Student: A lone tryptophan sits among the helical residues of this site on phage recombination protein Bet, next to an acidic tail.
The target sequence is: MTELQETTTTDLSIRQDQHGFNDMQVAALKQLGVQANNPADIQVFFHQAKATGLDPFKREIYMITRKGKPTIQTGIDGFYKIADRVSRATGGTWGISETLWCGPDGQWADVWLQSGPPSAAKVTVERNGAKFTTVAVFSEYQAEGPLWQKMPARMIAKCAEALAIRKAFPDSLSGLYTSEEMEQADNPAPQHRPRRVAQPARGGGQLPPPEQSEAPSQGIDWEDALSTATSQPEVAHLVSLMKQEGVPSDDPAMRVARDVWRNLPAQAPEDTGEIVEQEG
The starting minibinder is: MRFILRSEDGERVFDDLDDFLFHINVNYGSLSPLRRQLIFRVSLAIRKVYEEESDSYRNIEIRTLSGEVLVKAGIEKRGDELTVDLELFMR

Backbone model:
């Protein structure tokens, strides 16, 4: 197969035959705040970006200097991309199957709605059927910053995700850390904080997944299930299940789905969230 | 009015709002409960832009509590066309 070269537009993509960033790429990195004052550091950054396949121009991988030392880091999305790439290359599968939080009583919940931060997050990653479960303790990862103040539950969950994904992909992610994990490195000396006797629970901390984890199969009357749907997202869910079971797109049940969709209200769920919409 | 969807799957054109939104929810909401919920919220934003009396546009990002982007949608109503550029950053 002949390799195709794209040449007619400004393209920041790193080519396989490159041995360093070209002038256009260096200019783009400067605009993103990456300084190229030390050629050795920028060359290490180039090699890490190329080796991991993470795009520095999409902020998937970046270089941050702390106390005069440059550190190459990625966000949790970089871990997702590497895990996807490795799984596709090996014919395998991976995913995050569970995220839980607990307070001081150690009761694990699949949503954190209490005031104040959780005490810990627990994440399970599955790779090729094997489970990798890790716990991140909030006091050990907490950092100063607006995201940790506004979204402590999500931030500690991201730390637990990084631990679990690195455990599931040890050859690909060993020695690579996320910025979420590393932010605590800027804290003052952590030896001051007193330990509480009430630690996150052990043994009894798993919460069951939501009970809506069903496996529809033969014997489902799709038209009846669609007719009893109470929301538009439920209709979309049922159609996705129909497609998974091999129901053709011209099946009469697909017309029922469209009709039910049209007759259900387009109601927003109660906003519980940390979902942020940015307007133009 | 024409409804135009641009995504990683290419460009697709519709002539009915409900068919447009149904397609988006069915084809991008998938079996993941989180993804279904996020795509449904995008479809509500599309309807809100559609209901504007004049030309309008909106760029939305749906993010996790930690700020990680999961969905981006550019929604533009101009004349007799409503265009949605949809990007998904989640499995």
């Amino acid at each position: 197969m002949t390799e195709l070269q794209e040449t007619t537009t400004t393209d920041l993509s790193i080519r396989q035959d490159q041995h360093g960033f070209n002038d256009m790429q260096v200019a783009a990195l400067k605009q993103l705040g990456v300084q190229a004052n030390n050629p050795a550091d920028i060359q290490v950054f180039f090699h890490q970006a190329k080796a991991t396949g993470l795009d520095p121009f999409k902020r998937e991988i970046y270089m941050i200097t702390r106390k005069g030392k440059p550190t190459i880091q990625t966000g949790i999305d970089g871990f997702y991309k590497i895990a996807d790439r490795v799984s596709r290359a090996t014919g395998g599968t991976w995913g995050i199957s569970e995220t839980l939080w607990c307070g001081p009583d150690g009761q694990w919940a699949d949503v954190w709605l209490q005031s104040g931060p959780p005490s810990a997050a627990k994440v399970t990653v599955e790779r090729n059927g094997a489970k990798f479960t890790t716990v991140a303790v909030f006091s050990e990862y907490q950092a100063e910053g607006p995201l940790w103040q506004k979204m402590p539950a999500r931030m500690i969950a991201k730390c637990a995700e990084a631990l679990a994904i690195r455990k599931a992909f040890p050859d690909s992610l060993s020695g690579l850390y996320t910025s979420e994990e590393m932010e605590q490195a800027d804290n003052p000396a952590p030896q001051h904080r007193p330990r509480r006797v009430a630690q996150p629970a052990r043994g009894g901390g798993q919460l069951p997944p939501p009970e809506q984890s069903e496996a529809p199969s033969q014997g489902i009357d799709w038209e009846d299930a669609l007719s009893t749907a109470t929301s538009q997202p439920e209709v979309a869910h049922l159609v996705s299940l129909m497609k998974q079971e091999g129901v053709p797109s011209d099946d009469p049940a697909m017309r029922v789905a469209r009709d039910v969709w049209r007759n259900l209200p387009a109601q927003a769920p109660e906003d519980t969230g940390e979902i942020v919409e940015q307007e133009g | 009015m024409r409804f135009i969807l641009r995504s990683e799957d290419g460009e697709r054109v519709f002539d009915d709002l409900d068919d447009f939104l149904f397609h988006i929810n069915v084809n991008y909401g998938s079996l993941s409960p989180l993804r279904r919920q996020l795509i449904f919220r995008v479809s509500l934003a599309i309807r809100k832009v559609y209901e504007e009396e004049s030309d309008s546009y909106r760029n939305i990002e749906i993010r996790t509590l930690s700020g990680e982007v999961l969905v981006k949608a550019g929604i533009e109503k101009r004349g007799d066309e409503l265009t949605v550029d949809l990007e998904l950053f989640m499995r």
How are its variants compared?

Tutor: Each step is set against the parent sequence, the best design so far. All structures, and all verdicts on whether binding rises, falls or holds, are computed rather than measured.

Student: Hypothetically, would R to T at position 36 make the binder worse or better?

Tutor: Worse, by prediction. In the binder's second helix, R36 hydrogen-bonds to target H237 and rests against it. The shorter threonine meets target P233 instead and the pose shifts, so reach probably matters here.

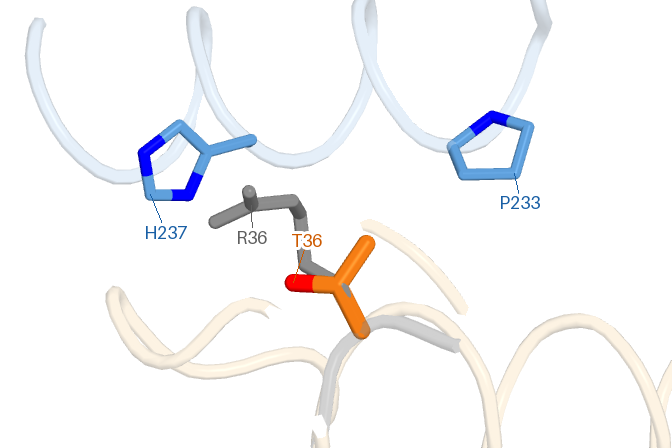
R to T at position 36, with the old side chain gray, the new one orange, and target P233 and H237 blue. In every panel, a dashed line is a polar contact in that particular model; only those that persist from model to model count as bonds in the text.

Student: Is D in place of F at position 22 expected to keep, gain or lose binding?

Tutor: Likely to lose a great deal. F22, in the binder's first helix, nestles against target V239, A257, R258 and that tryptophan, W261. With aspartate, no reliable pose emerges. Burying a charge on this largely nonpolar patch is probably costly.

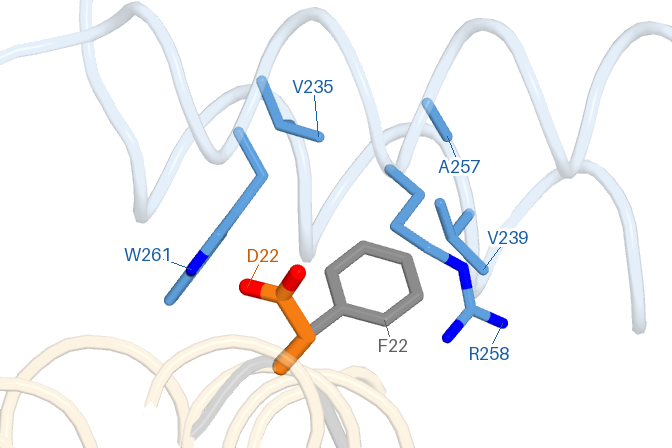
F to D at position 22, overlaid on the earlier pose beside target V239, A257, R258 and W261.

Student: How does F to V at position 22 affect recognition?

Tutor: Predicted recognition suffers badly, and again the binder cannot be placed with confidence. Valine is nonpolar but presumably too small to span the patch that the ring covers.

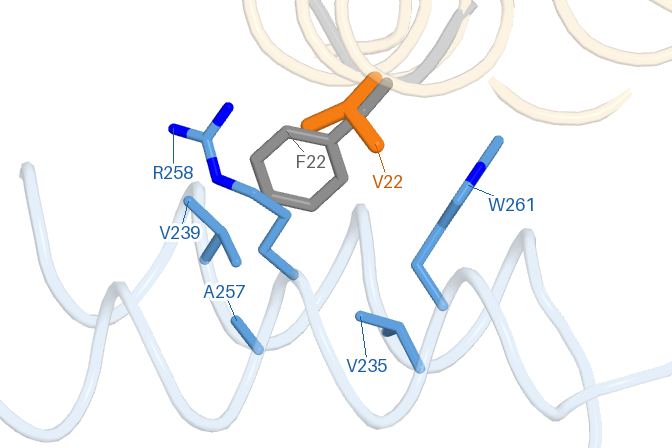
F to V at position 22, overlaid on the earlier pose beside target V239, A257, R258 and W261.

Student: Tell me plainly whether F to W at position 40, with L to E at position 44, helps or harms.

Tutor: It helps predicted binding, and both second-helix mutations enter the parent sequence. W40 keeps target Q232, P233, A266 and Q267 and adds A268 and P269. L44 lay against target A266 and A268, whereas E44 only grazes A266. The pose shifts, binder Q37 gains hydrogen bonds to target D271 and T272, and binder D19 loses its salt bridge to target R258. The broader ring may cover this loop better, but neither mutation is tested alone.

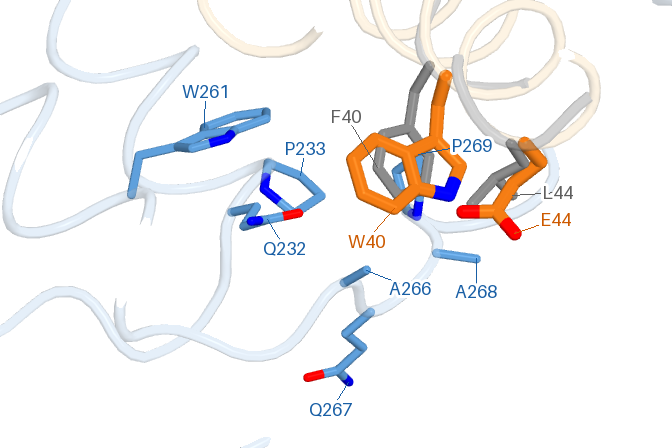
F to W at position 40 and L to E at position 44, with target Q232, P233 and A266 through P269.

Student: If we introduce D to E at position 19 and R to W at position 41, should the binder improve?

Tutor: No, expect a decline. E19, in the first helix, adds a salt bridge to target R258 beside the one to R262. But second-helix R41 paired with target D271 and E277, while W41 lies against target W108, T133 and V135 in a shifted pose. Binder Q37 also loses its bonds to target T272. Removing a positive charge from beside the acidic tail may outweigh the gain.

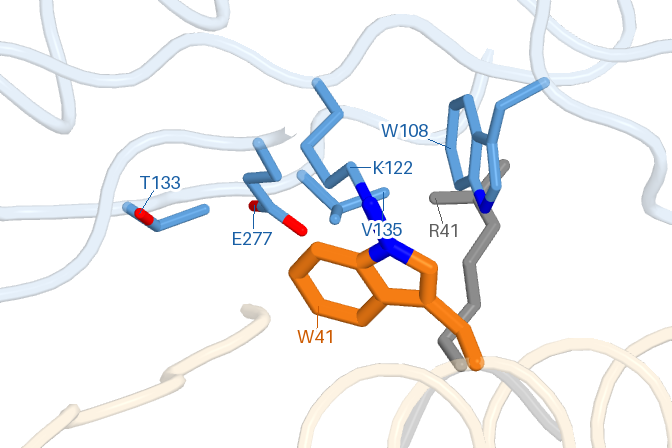
R to W at position 41, with target W108, T133, V135 and E277.

Student: Does D to E at position 18 lose or gain affinity relative to the parent sequence?

Tutor: It gains predicted affinity and is carried forward. In the first helix, D18 formed a salt bridge with target R262. E18 gives that up but still leans on R262 and hydrogen-bonds to target Q232 and W261, plausibly thanks to its extra carbon. Binder W40 now meets W261 too.

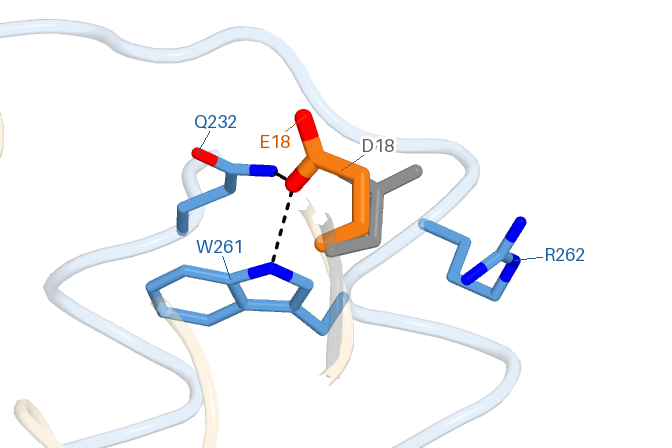
D to E at position 18, with target Q232, W261 and R262.

Student: Would L to F at position 31, with I to K at position 60, make binding worse or better?

Tutor: Worse, as modelled. Binder loop residue L31 touches target S240 and L241, and phenylalanine trades L241 for Q244. In the third strand, I60 only skimmed the tail, while K60 forms salt bridges with target E277 and E279. Binder W40 loses target W261, and binder V26 its backbone bond to target K243. The new charge pairs apparently cannot offset the losses.

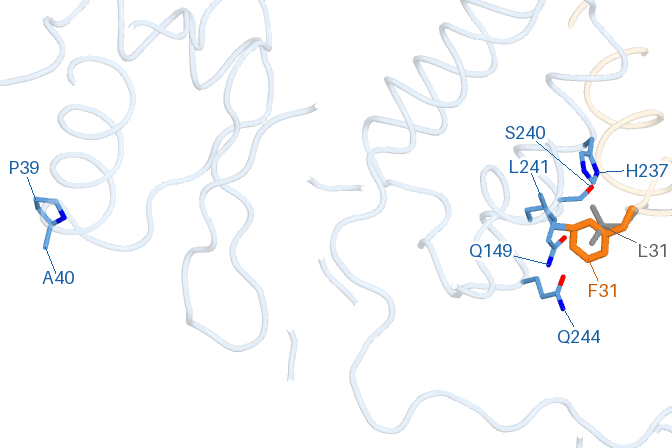
L to F at position 31, with target H237, S240, L241 and Q244.

Student: Should E to A at position 18 keep, gain or lose binding?

Tutor: Likely to lose it. Alanine still touches target R262 and has a backbone hydrogen bond with target W261, but its side chain cannot bond to W261 or Q232. Binder W40 also parts from W261. This supports a role for glutamate's polar tip.

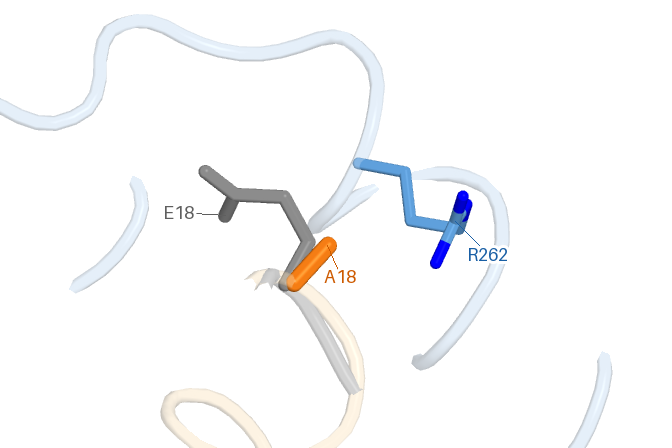
E to A at position 18, with target R262.

Student: What happens to recognition with D to W at position 16, Q to I at position 37 and R to H at position 58?

Tutor: It suffers severely in the prediction, and the binder sits differently. Binder loop residue D16 paired with target R262, third-strand R58 paired with target E279, and Q37 hydrogen-bonded to target D271 and T272. None of the replacements holds a stable contact. Losing these polar links probably explains the drop, though their shares are unknown.

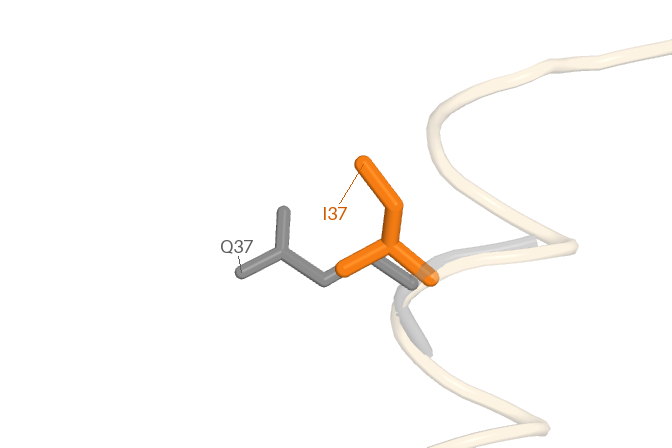
Q to I at position 37, with no target residue near enough to draw.

Student: Do V to T at position 26, L to V at position 38 and E to T at position 61 help or harm?

Tutor: They help predicted binding, and all join the parent sequence. First-helix T26 keeps valine's contacts with target A236, V239 and K243, and second-helix V38 stays against target I275. Third-strand T61 retains backbone pairing with target Q278 and adds a hydrogen bond to the backbone of G280. Binder R63 also gains one to Q278. Removing a negative charge near the acidic tail may help, but the credit belongs to the trio.

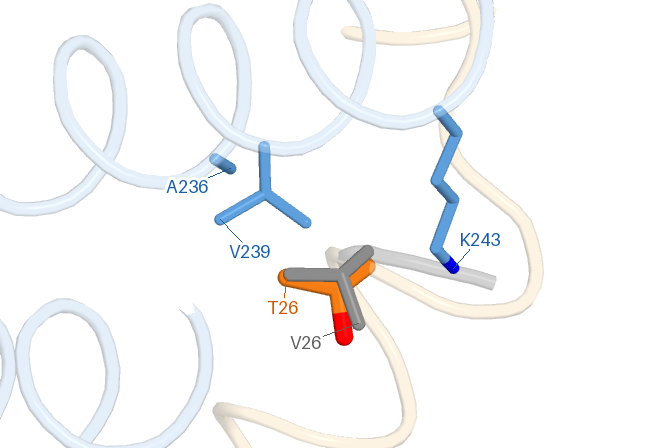
V to T at position 26, with target A236, V239 and K243.

Student: Should we expect improvement from L to Y at position 31, Q to R at position 37 and T to W at position 61?

Tutor: No, expect a decline. Y31 loses target L241 and merely brushes S240 and Q244. R37 keeps target T272 and gains a salt bridge to E274, but gives up D271 and I275. W61 keeps the backbone pairing without the hydrogen bond to target G280. Binder L34 and R41 also lose target I275, suggesting a looser hold on the tail.

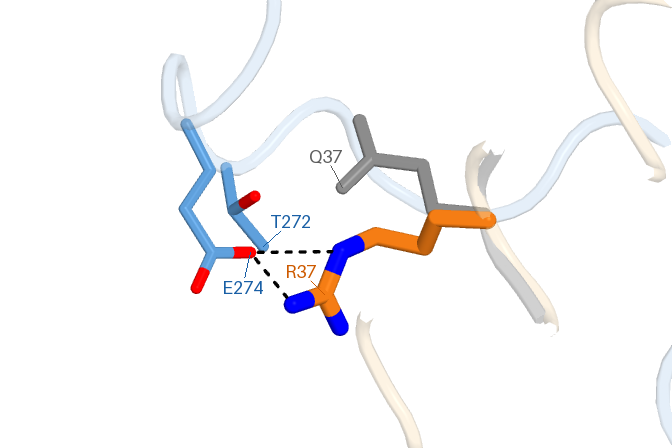
Q to R at position 37, with target T272 and E274.

Student: Does L to R at position 31 alone lose or gain affinity?

Tutor: It loses computed affinity. Leucine rests on target S240, L241 and Q244, while arginine keeps only Q244, hydrogen-bonding to it. That bond seems a poor trade for nonpolar contact with L241.

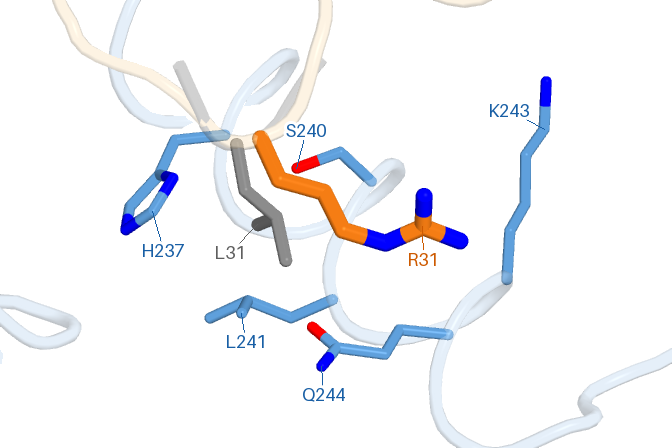
L to R at position 31, with target S240, L241 and Q244.

Student: Would N to H at position 59, with I to K at position 60, be better or worse?

Tutor: Neither, by prediction, so the parent sequence stays. Third-strand H59 keeps the backbone pairing with target G280, which needs no particular side chain. K60 again bridges to target E277 and E279, but binder V38 loses target I275 and binder I62 loses E277. These changes may cancel.

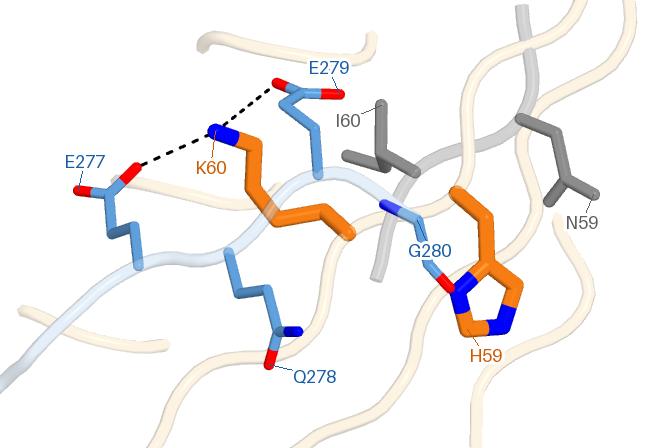
N to H at position 59 and I to K at position 60, with target E277 through G280.

Student: Is binding kept, gained or lost with L to M at position 21, T to I at position 26 and L to H at position 31?

Tutor: Much of it is likely lost. First-helix M21 only grazes target W261, as leucine did. I26 keeps target V239 and K243 but loses A236, and H31 has no lasting contact where leucine met target S240, L241 and Q244. A poorer fit along that target helix is a plausible cause, though no mutation is isolated.

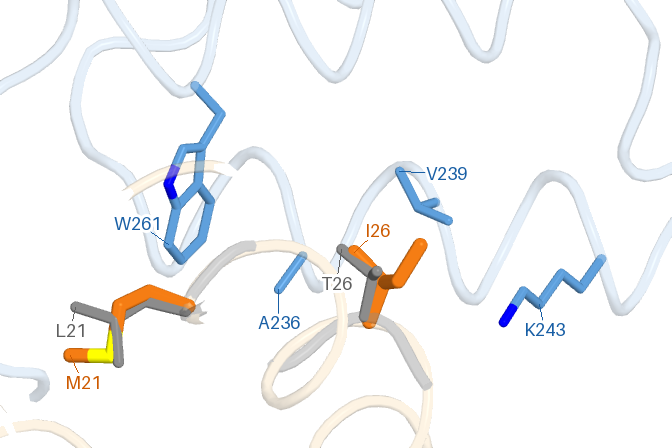
T to I at position 26 and L to M at position 21, with target A236, V239, K243 and W261.

Student: Which design ranks highest overall?

Tutor: The one from the tenth step, carrying E18, T26, V38, W40, E44 and T61. It ranks far above the start, with a confidently predicted interface.
Its sequence is: MRFILRSEDGERVFDDLEDFLFHINTNYGSLSPLRRQVIWRVSEAIRKVYEEESDSYRNITIRTLSGEVLVKAGIEKRGDELTVDLELFMR

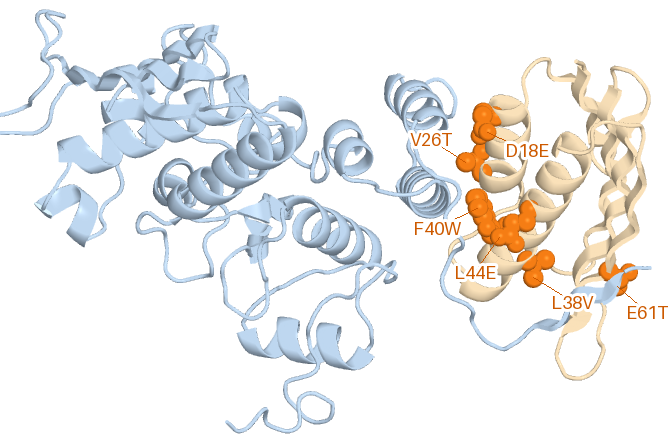
The final complex, with the target pale blue, the binder pale orange and side chains that differ from the start as orange spheres.

Student: What does this target want from a binder?

Tutor: Against the target's helices, the predictions favor aromatic F22 beside target W261, a long hydrogen-bonding E18, leucine at 31 and arginine at 36. Binder D16 and D19 complement the target's arginines. Broad W40 covers the adjoining loop, though it is favored only as tested, together with E44.

Along the acidic tail, they favor a binder with hydrogen-bonding Q37, positive R41 and R58, nonpolar side chains around target I275, and a strand that pairs backbone to backbone, with small, neutral T61. They disfavor small or charged residues at 22, shortening 18 to alanine or 36 to threonine, and combinations that strip the tail's polar partners. Every variant replacing L31 ranks lower, and extra salt bridges are no assurance of better predicted binding.